# Mutating a nanobody against a serine/threonine kinase fragment

The surface covered by the nanobody lies on a fragment of a non-specific serine/threonine protein kinase from Protostomia. It consists mainly of β-strands, bordered by loops and a short helical stretch, and it mixes nonpolar side chains with charged ones. Every structure and outcome described here comes from computation, and none rests on a binding measurement.

Target sequence: MANLANIHAKETVISDDYKITDKVLGLGINGKVLECYHRKTWEKYALKVLRDEPKSRREVDLHLRANGCKNIVKIIDVYYHPFPKVPSILVVMEW

Starting nanobody: QVQLQESGGGLVQPGGSLRLSCAASGSDEIFLYMGWYRQVPGKERELVATIFLPVLPAFADSARGRFTISRGNAKNTVYLQMNNLKPEDTAVYYCWSYPGTRGRTETWGQGTQVTVSS

Here is the predicted structure of the unmutated complex.
């Protein structure tokens, strides 16, 4: 059984909701952080891209459990893209 | 409508290198995924490499360590650098994309031949 259900990731296409730029904001061990904008509000967010693997799922789950804590960057949306050979978890965060 | 155009194929000796290029037209948004598949006659197309935006490449086992993939950020362009080529790499190479825009699905180029032979 896939543990992605505990994360409650959207399986719709992220670009329907967010305009993603190719501006890299930082580098992480498991992925990079990109700039994106919500298409309706034009607010700026950070997009973290992770390979779907047990470590990434645990990272996202732990972060979601801490969502709203002081000094923790808030997760706004999570997407799962089961795309070829590299299923990806896409995490939209407040900047 | 999105269209993909490959270039850079050709004949090369074993151990040599080629760089394939693909340029997309028909969209002003950054494509989520671009990549390369290849096909040997009588077999199905197989993934060689793909890249999500400029940040997350993935490779088939046969390509890992020998090939690199990168994007030309300004123009929805993708490159496949192929090093240490082997006769087994002989195939038609197709550019592939999934733009991620509404109503769009994967798109394929017309293919470019790569032949590795002494």
């Amino acid at each position: 059984m896939a543990n992605l259900a505990n994360i409650h990731a959207k399986e719709t296409v992220i670009s329907d909701d967010y305009k993603i730029t190719d501006k890299v904001l930082g580098l992480g061990i498991n992925g990079k952080v990109l700039e994106c904008y919500h298409r309706k509000t034009w607010e700026k967010y950070a997009l973290k891209v992770l390979r779907d693997e047990p470590k990434s799922r645990r990272e996202v789950d732990l972060h979601l459990r801490a969502n709203g804590c002081k000094n923790i960057v808030k997760i706004i949306d999570v997407y799962y893209h089961p795309f070829p050979k590299v299923p990806s978890i896409l995490v939209v965060m407040e900047w | 409508q999105v269209q993909l155009q490959e270039s850079g194929g050709g004949l090369v000796q074993p151990g040599g290198s080629l760089r394939l290029s693909c340029a997309a037209s028909g969209s002003d948004e950054i494509f989520l995924y671009m990549g390369w598949y290849r096909q040997v006659p009588g077999k199905e197309r197989e993934l060689v490499a793909t890249i999500f935006l400029p940040v997350l490449p993935a490779f088939a086992d046969s390509a890992r360590g020998r090939f690199t993939i990168s994007r030309g950020n300004a123009k929805n362009t993708v490159y496949l650098q192929m090093n240490n080529l082997k006769p087994e790499d002989t195939a038609v190479y197709y550019c592939w994309s999934y733009p991620g825009t509404r109503g769009r699905t994967e798109t394929w180029g017309q293919g470019t031949q790569v032949t590795v032979s002494s």

Residues are numbered sequentially along each chain, without an antibody numbering scheme. In the starting model, the nanobody's CDR2 loop lays Phe52, Leu53, Val55 and Leu56 across a patch that includes target Ile20, Leu34 and Val49. Binder Tyr33, Trp96 and Tyr98 meet target Phe83, and binder Glu29 forms a salt bridge with target Arg39. Each step mutates the best nanobody so far, the incumbent, and is compared with it. Because mutations arrive in groups, their individual effects can only be inferred.

## Step 1: L53W, P54A and V55E

With L53W, P54A and V55E in CDR2, the design underperforms the incumbent in silico. Binder Leu53 originally rests on target Ile20 and Leu34; in the shifted pose, tryptophan keeps Leu34 but exchanges Ile20 for Asp22. Binder Ala54 packs against target Lys32, which the proline only grazed. Glu55, however, holds none of the valine's contacts with target Lys32, Leu34 and Val49. A carboxylate is costly to bury and probably suits this largely nonpolar spot poorly.

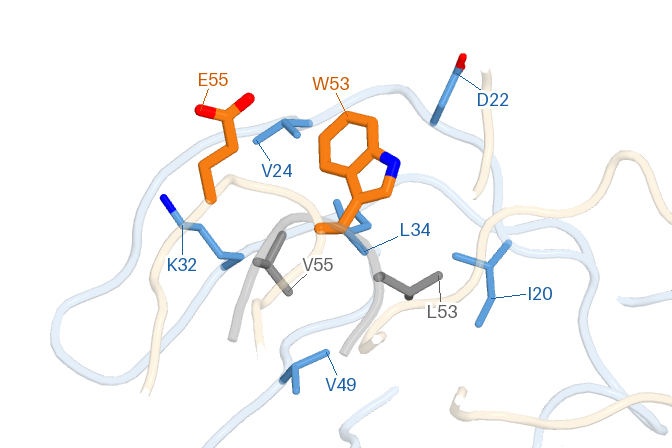
L53W and V55E near target Ile20, Asp22, Lys32, Leu34 and Val49, with old side chains in gray, new ones in orange and target residues in blue. Throughout, dashed lines are the polar contacts of just the one model drawn; the text counts only contacts that most of the models share.

## Step 2: L53T and T101R

The pair L53T and T101R scores below the incumbent. Threonine, shorter and more polar than leucine, loses target Ile20 and only brushes Leu34. In CDR3, binder Thr101 lightly touches target Ser15 and Asp16, whereas Arg101 brings a positive charge close to target Arg39. Reduced packing and charge repulsion could both contribute.

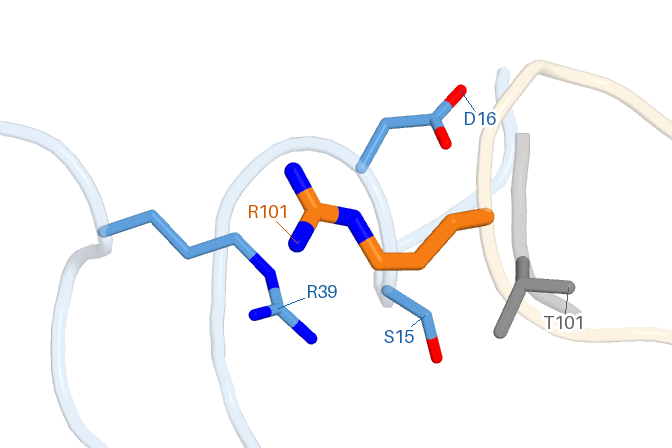
T101R shown with target Ser15, Asp16 and Arg39.

## Step 3: F52L and L56K

Together, the CDR2 mutations F52L and L56K are predicted to improve binding greatly, and this design becomes the incumbent. Binder Phe52 packs on target Val49 and Leu90, while the smaller leucine meets Val49 and Arg51. Lys56 gives up leucine's packing on target Val49 and Arg51 but forms a backbone hydrogen bond to Arg51, a link that binder Pro57 loses.

The pose shifts, bringing binder Ile30 onto target Thr21, binder Leu32 onto target Ile20, and binder Tyr33 into a hydrogen bond with target His81. Binder Leu53 meanwhile leaves Ile20. The gain may come from this broader reseating, perhaps permitted by less bulk at position 52.

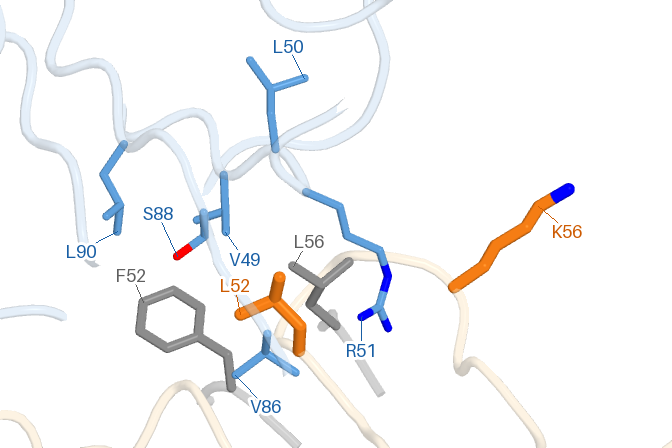
F52L and L56K beside target Val49, Leu50, Arg51 and Leu90.

## Step 4: I30Y and P54N

Combining I30Y in CDR1 with P54N in CDR2 puts the design far below the incumbent. Tyr30 keeps the isoleucine's contacts with target Ile20 and Asp22 but loses Thr21. Binder Pro54 by now packs against target Val24, Lys32, Leu34 and Val49, whereas asparagine merely skims Lys32 and Leu34. Losing a rigid, nonpolar ring plausibly loosens the loop's fit. The altered pose also places binder Lys56 near the like charge of target Arg51.

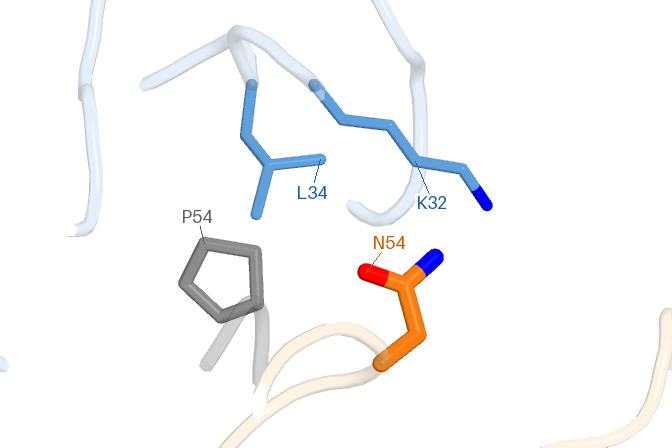
P54N near target Lys32 and Leu34, with the old binder laid onto the new pose.

## Step 5: I30Y, L52M and Y98V

The combination of I30Y, L52M and Y98V underperforms by a wide margin in silico. This time Tyr30 retains target Ile20, Thr21 and Asp22, so its contacts offer no explanation. Met52 keeps target Val49 but trades Arg51 for Ser88. In CDR3, Val98 reaches target Phe83 but not Val86, both of which the larger tyrosine covers. Binder Leu53 also comes off target Asp22 and Leu34, and binder Lys56 loses its hydrogen bond, suggesting a general loosening of CDR2.

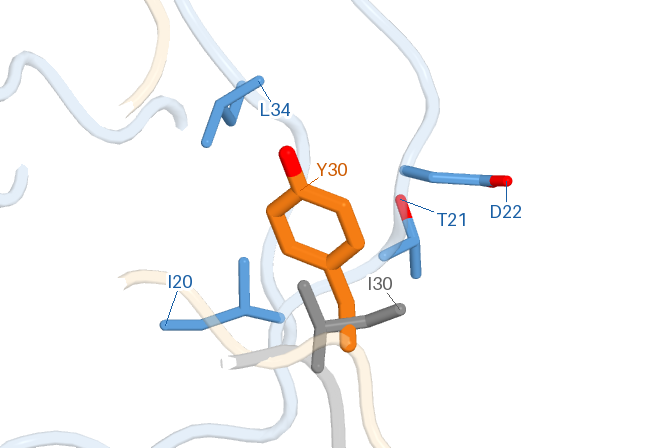
I30Y alongside target Ile20, Thr21, Asp22 and Leu34.

## Step 6: K56L, A58G and T101G

A design carrying K56L, A58G and T101G outperforms the incumbent in silico and replaces it. The restored Leu56 packs on target Val49, Leu50 and Arg51, where lysine offered a backbone hydrogen bond to Arg51. Binder Ala58 grazes target Arg51, and its glycine replacement instead grazes Lys85 and Val86. Gly101 makes a backbone hydrogen bond to target Ser15, whereas threonine had only a faint contact with Val13. Lacking a side chain, glycine may let the main chain approach more closely.

As the pose moves, binder Leu53 regains target Ile20, while binder Pro54 forms a backbone hydrogen bond to target Lys32 and binder Val55 packs against the same lysine. Some CDR1 contacts disappear, apparently outweighed by these gains.

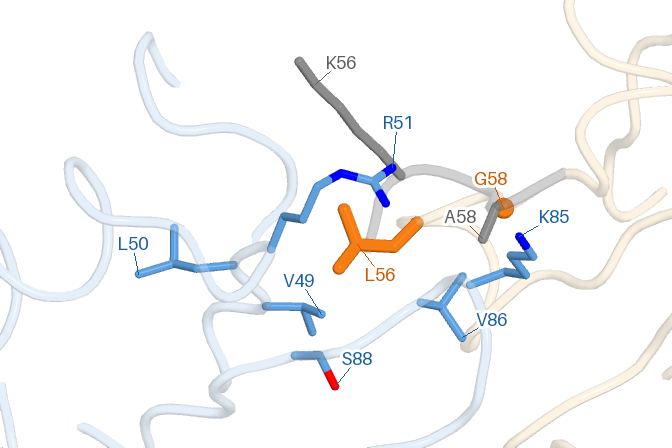
K56L and A58G with target Val49, Leu50, Arg51, Lys85 and Val86, the old binder laid onto the new pose.

## Step 7: L53M and L56M

Introducing L53M and L56M is predicted to impair binding severely. Met56 preserves the leucine's contacts with target Val49, Leu50 and Arg51. Met53, by contrast, leaves target Ile20 and Leu34 for Asp22, and binder Val55 loses target Lys32 and Val49. The contacts therefore point toward position 53, where a flexible, unbranched chain may fit less well than leucine despite being similarly nonpolar.

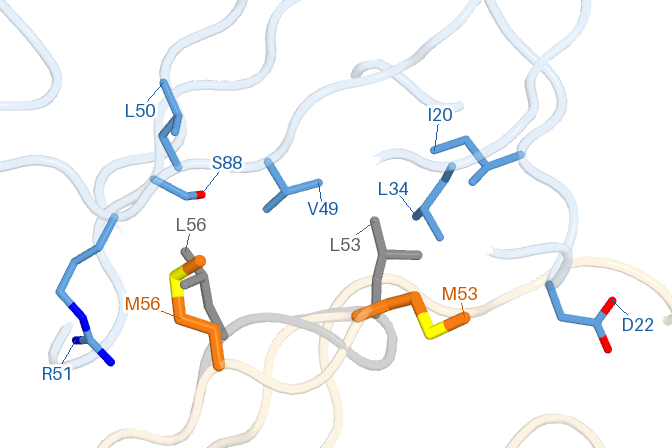
L56M and L53M among target Ile20, Asp22, Leu34, Val49, Leu50 and Arg51.

## Step 8: L56Y, F59W and Y98R

With L56Y, F59W and Y98R, the nanobody scores far below the incumbent. Tyr56 finds no stable contact in place of leucine's packing on target Val49, Leu50 and Arg51, perhaps because the ring is too large. Binder Trp59 packs on target Lys85, which phenylalanine only brushed, and Arg98 remains as marginal at target Val13 as tyrosine was. The pose shifts and binder Leu53 leaves target Ile20 and Leu34. A new salt bridge from binder Asp28 to target Lys19 evidently does not compensate.

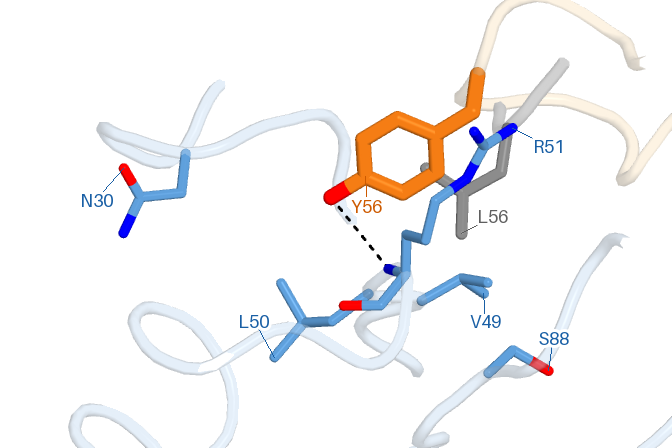
L56Y shown with target Asn30, Val49, Leu50 and Arg51.

## Step 9: L56P and F59L

The mutations L56P and F59L bring a large predicted loss of binding. Proline, which constrains the backbone and has little reach, keeps none of the Leu56 contacts. Binder position 59 moves from the edge of target Lys85 to a backbone hydrogen bond with Arg51. In this displaced pose, binder Leu53 again loses target Ile20 and Leu34, and binder Val55 loses target Lys32. One hydrogen bond seems a poor exchange for so much packing.

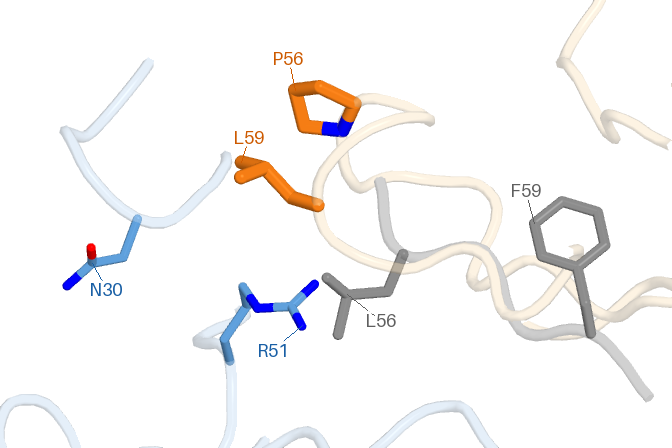
L56P and F59L near target Asn30 and Arg51, with the old binder laid onto the new pose.

## Step 10: G58S, G100S and G103S

The serine mutations G58S, G100S and G103S underperform the incumbent in silico. Ser58 packs on target Val86, previously only grazed, but binder Thr50 loses that same valine. In CDR3, Ser100 drops glycine's light contacts with target Val13 and Ser15, and position 103 has no lasting contact before or after. These modest changes do not clearly explain the result, although the loops may benefit from glycine's backbone freedom.

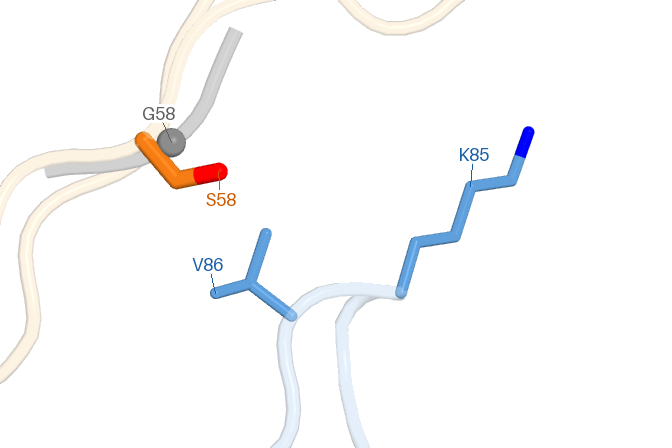
G58S next to target Lys85 and Val86.

## Step 11: F59D and G101H

Pairing F59D with G101H is predicted to impair binding sharply. Binder position 59 leaves the fringe of target Lys85, and its aspartate forms a salt bridge with target Lys32. His101 loses glycine's hydrogen bond to target Ser15 and only skims Val13 and Ser15. The pose changes, taking binder Leu53 off target Ile20 and Leu34 and binder Val55 off target Val49. As in step 8, a salt bridge appears unable to offset lost nonpolar contact.

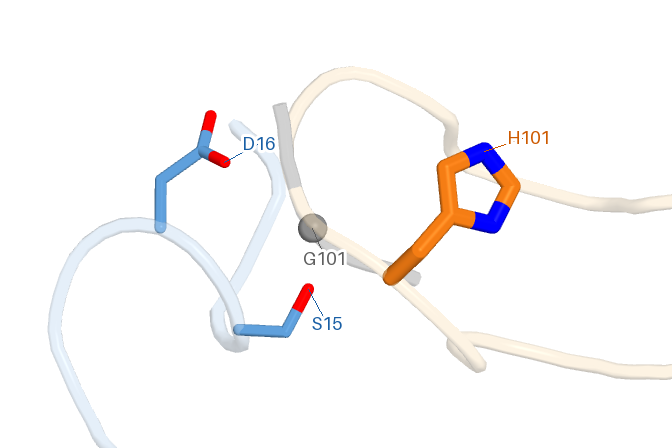
G101H beside target Ser15 and Asp16.

## Step 12: L53F, G101R and R102K

The set L53F, G101R and R102K falls far below the incumbent. Phe53 keeps target Leu34 but reaches Val24 instead of Ile20, and neighbouring CDR2 contacts with target Lys32, Val49 and Arg51 are lost. Arg101 forfeits the hydrogen bond to target Ser15 and, as in step 2, approaches target Arg39, where repulsion is likely. Binder Lys102 grazes target Asp16 just as arginine does and probably matters less.

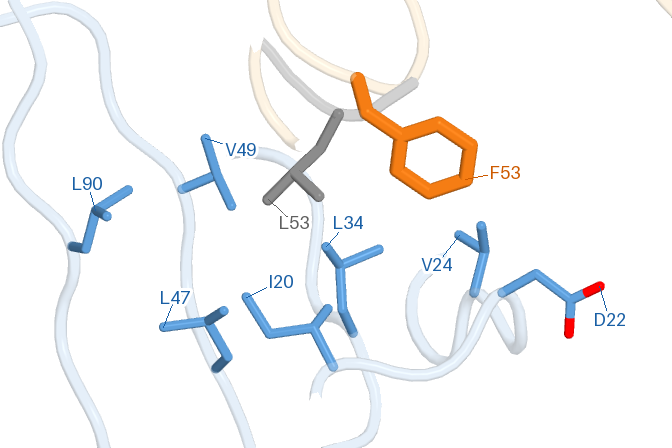
L53F among target Ile20, Val24, Leu34 and Val49.

## Step 13: F59Y and R102H

With F59Y and R102H, the design scores about level with the incumbent, which is retained. Tyr59 brushes target Lys85 as phenylalanine does, and His102 loses only a faint contact with target Asp16. Binder Leu56 also slips off target Leu50. Both mutated positions are peripheral, which may explain why these changes are tolerated.

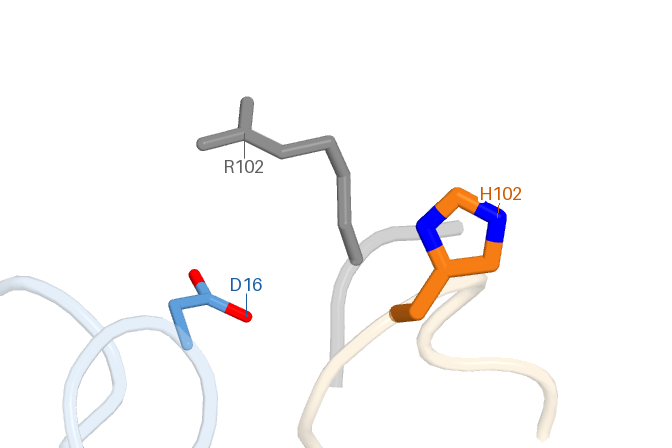
R102H shown with target Asp16.

## Step 14: L32N, G58D and G101P

A nanobody bearing L32N, G58D and G101P scores far below the incumbent. No reliable pose emerges, so its contacts cannot be described. In the incumbent, binder Leu32 lies loosely against target Val13, Ile14, Ser15, Ile20 and His81, binder Gly58 borders target Lys85 and Val86, and binder Gly101 bonds to target Ser15. Added polarity at the first two sites, or proline's rigidity at the third, could disturb this arrangement.

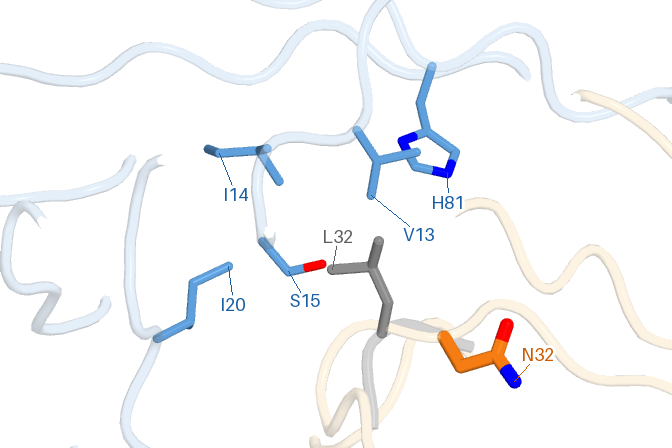
The L32N site with target Val13, Ile14, Ser15, Ile20 and His81.

## Step 15: L32Q, V55W and F59V

Taken together, L32Q, V55W and F59V underperform heavily in silico. Gln32 keeps none of the leucine's light contacts, while Val59 remains at the edge of target Lys85. Trp55 still packs on target Lys32 and Leu34 but misses Val49, which binder Leu52 also loses. The bulky indole may hold CDR2 away from that valine.

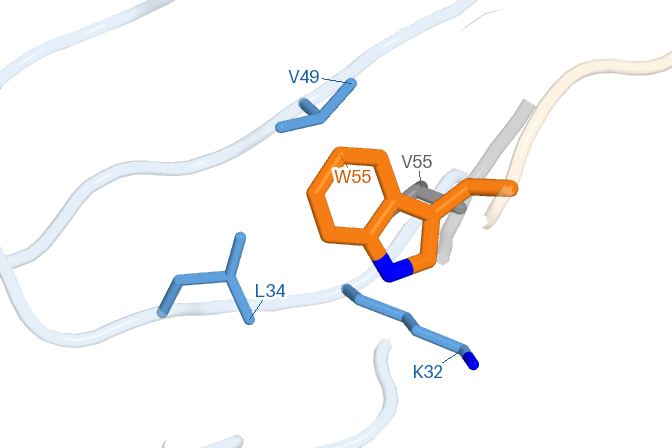
V55W with target Lys32, Leu34 and Val49.

## Step 16: L32Y, L56I and Y98R

The mutations L32Y, L56I and Y98R are predicted to impair binding greatly. Tyr32 makes no persistent contact where leucine had several light ones. Arg98 packs on target Phe83, whereas tyrosine only grazed Val13. Ile56 keeps target Val49 but loses Leu50 and Arg51, and binder Leu53 comes off target Ile20. Isoleucine branches closer to the backbone than leucine, so shape may matter here as well as hydrophobicity.

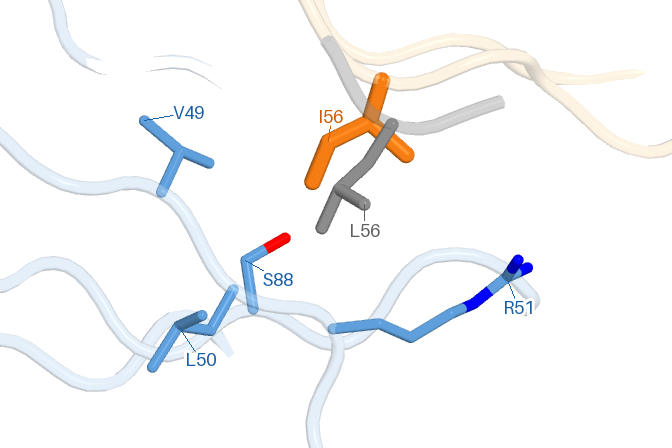
L56I beside target Val49, Leu50 and Arg51.

## The final design

The best design overall comes from step 6. It scores far above the starting nanobody, and its interface is modelled with confidence. Because position 56 returns to leucine, the net mutations are F52L, A58G and T101G.

Final nanobody: QVQLQESGGGLVQPGGSLRLSCAASGSDEIFLYMGWYRQVPGKERELVATILLPVLPGFADSARGRFTISRGNAKNTVYLQMNNLKPEDTAVYYCWSYPGGRGRTETWGQGTQVTVSS

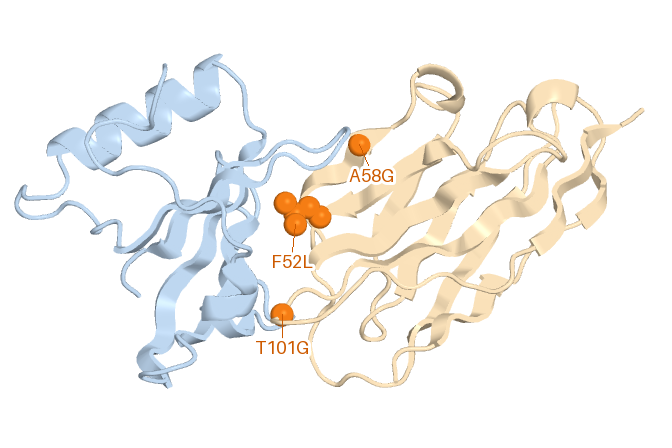
The final complex, with the target in pale blue, the binder in pale orange and side chains that differ from the start as orange spheres.

## What the target wants from a binder

The predictions favor a compact, nonpolar CDR2 lying across the target's strands. Binder Leu52 covers target Val49, Leu53 spans target Ile20 and Leu34, Val55 meets target Lys32, Leu34 and Val49, and Leu56 lies along target Val49, Leu50 and Arg51. Binder Pro54 and Pro57 add backbone hydrogen bonds to target Lys32 and Arg51, respectively.

Around this core, the models favor glycine at binder positions 58 and 101, the latter bonding to target Ser15. In CDR1, Glu29 pairs with target Arg39, Ile30 packs on target Ile20 and Asp22, and Tyr33 bonds to target His81 while resting on Phe83 and Val86. Binder Leu47 and Thr50 cover target Lys85 and Val86.

With the caveat that no mutation is tested alone, the predictions argue against replacing binder Leu32 or Leu53, placing charge or bulk at position 55, and using tyrosine, proline or isoleucine at position 56. They also disfavor arginine at position 101, near target Arg39. Peripheral positions 59 and 102 tolerate tyrosine and histidine, but new salt bridges are not expected to repay the loss of CDR2 packing.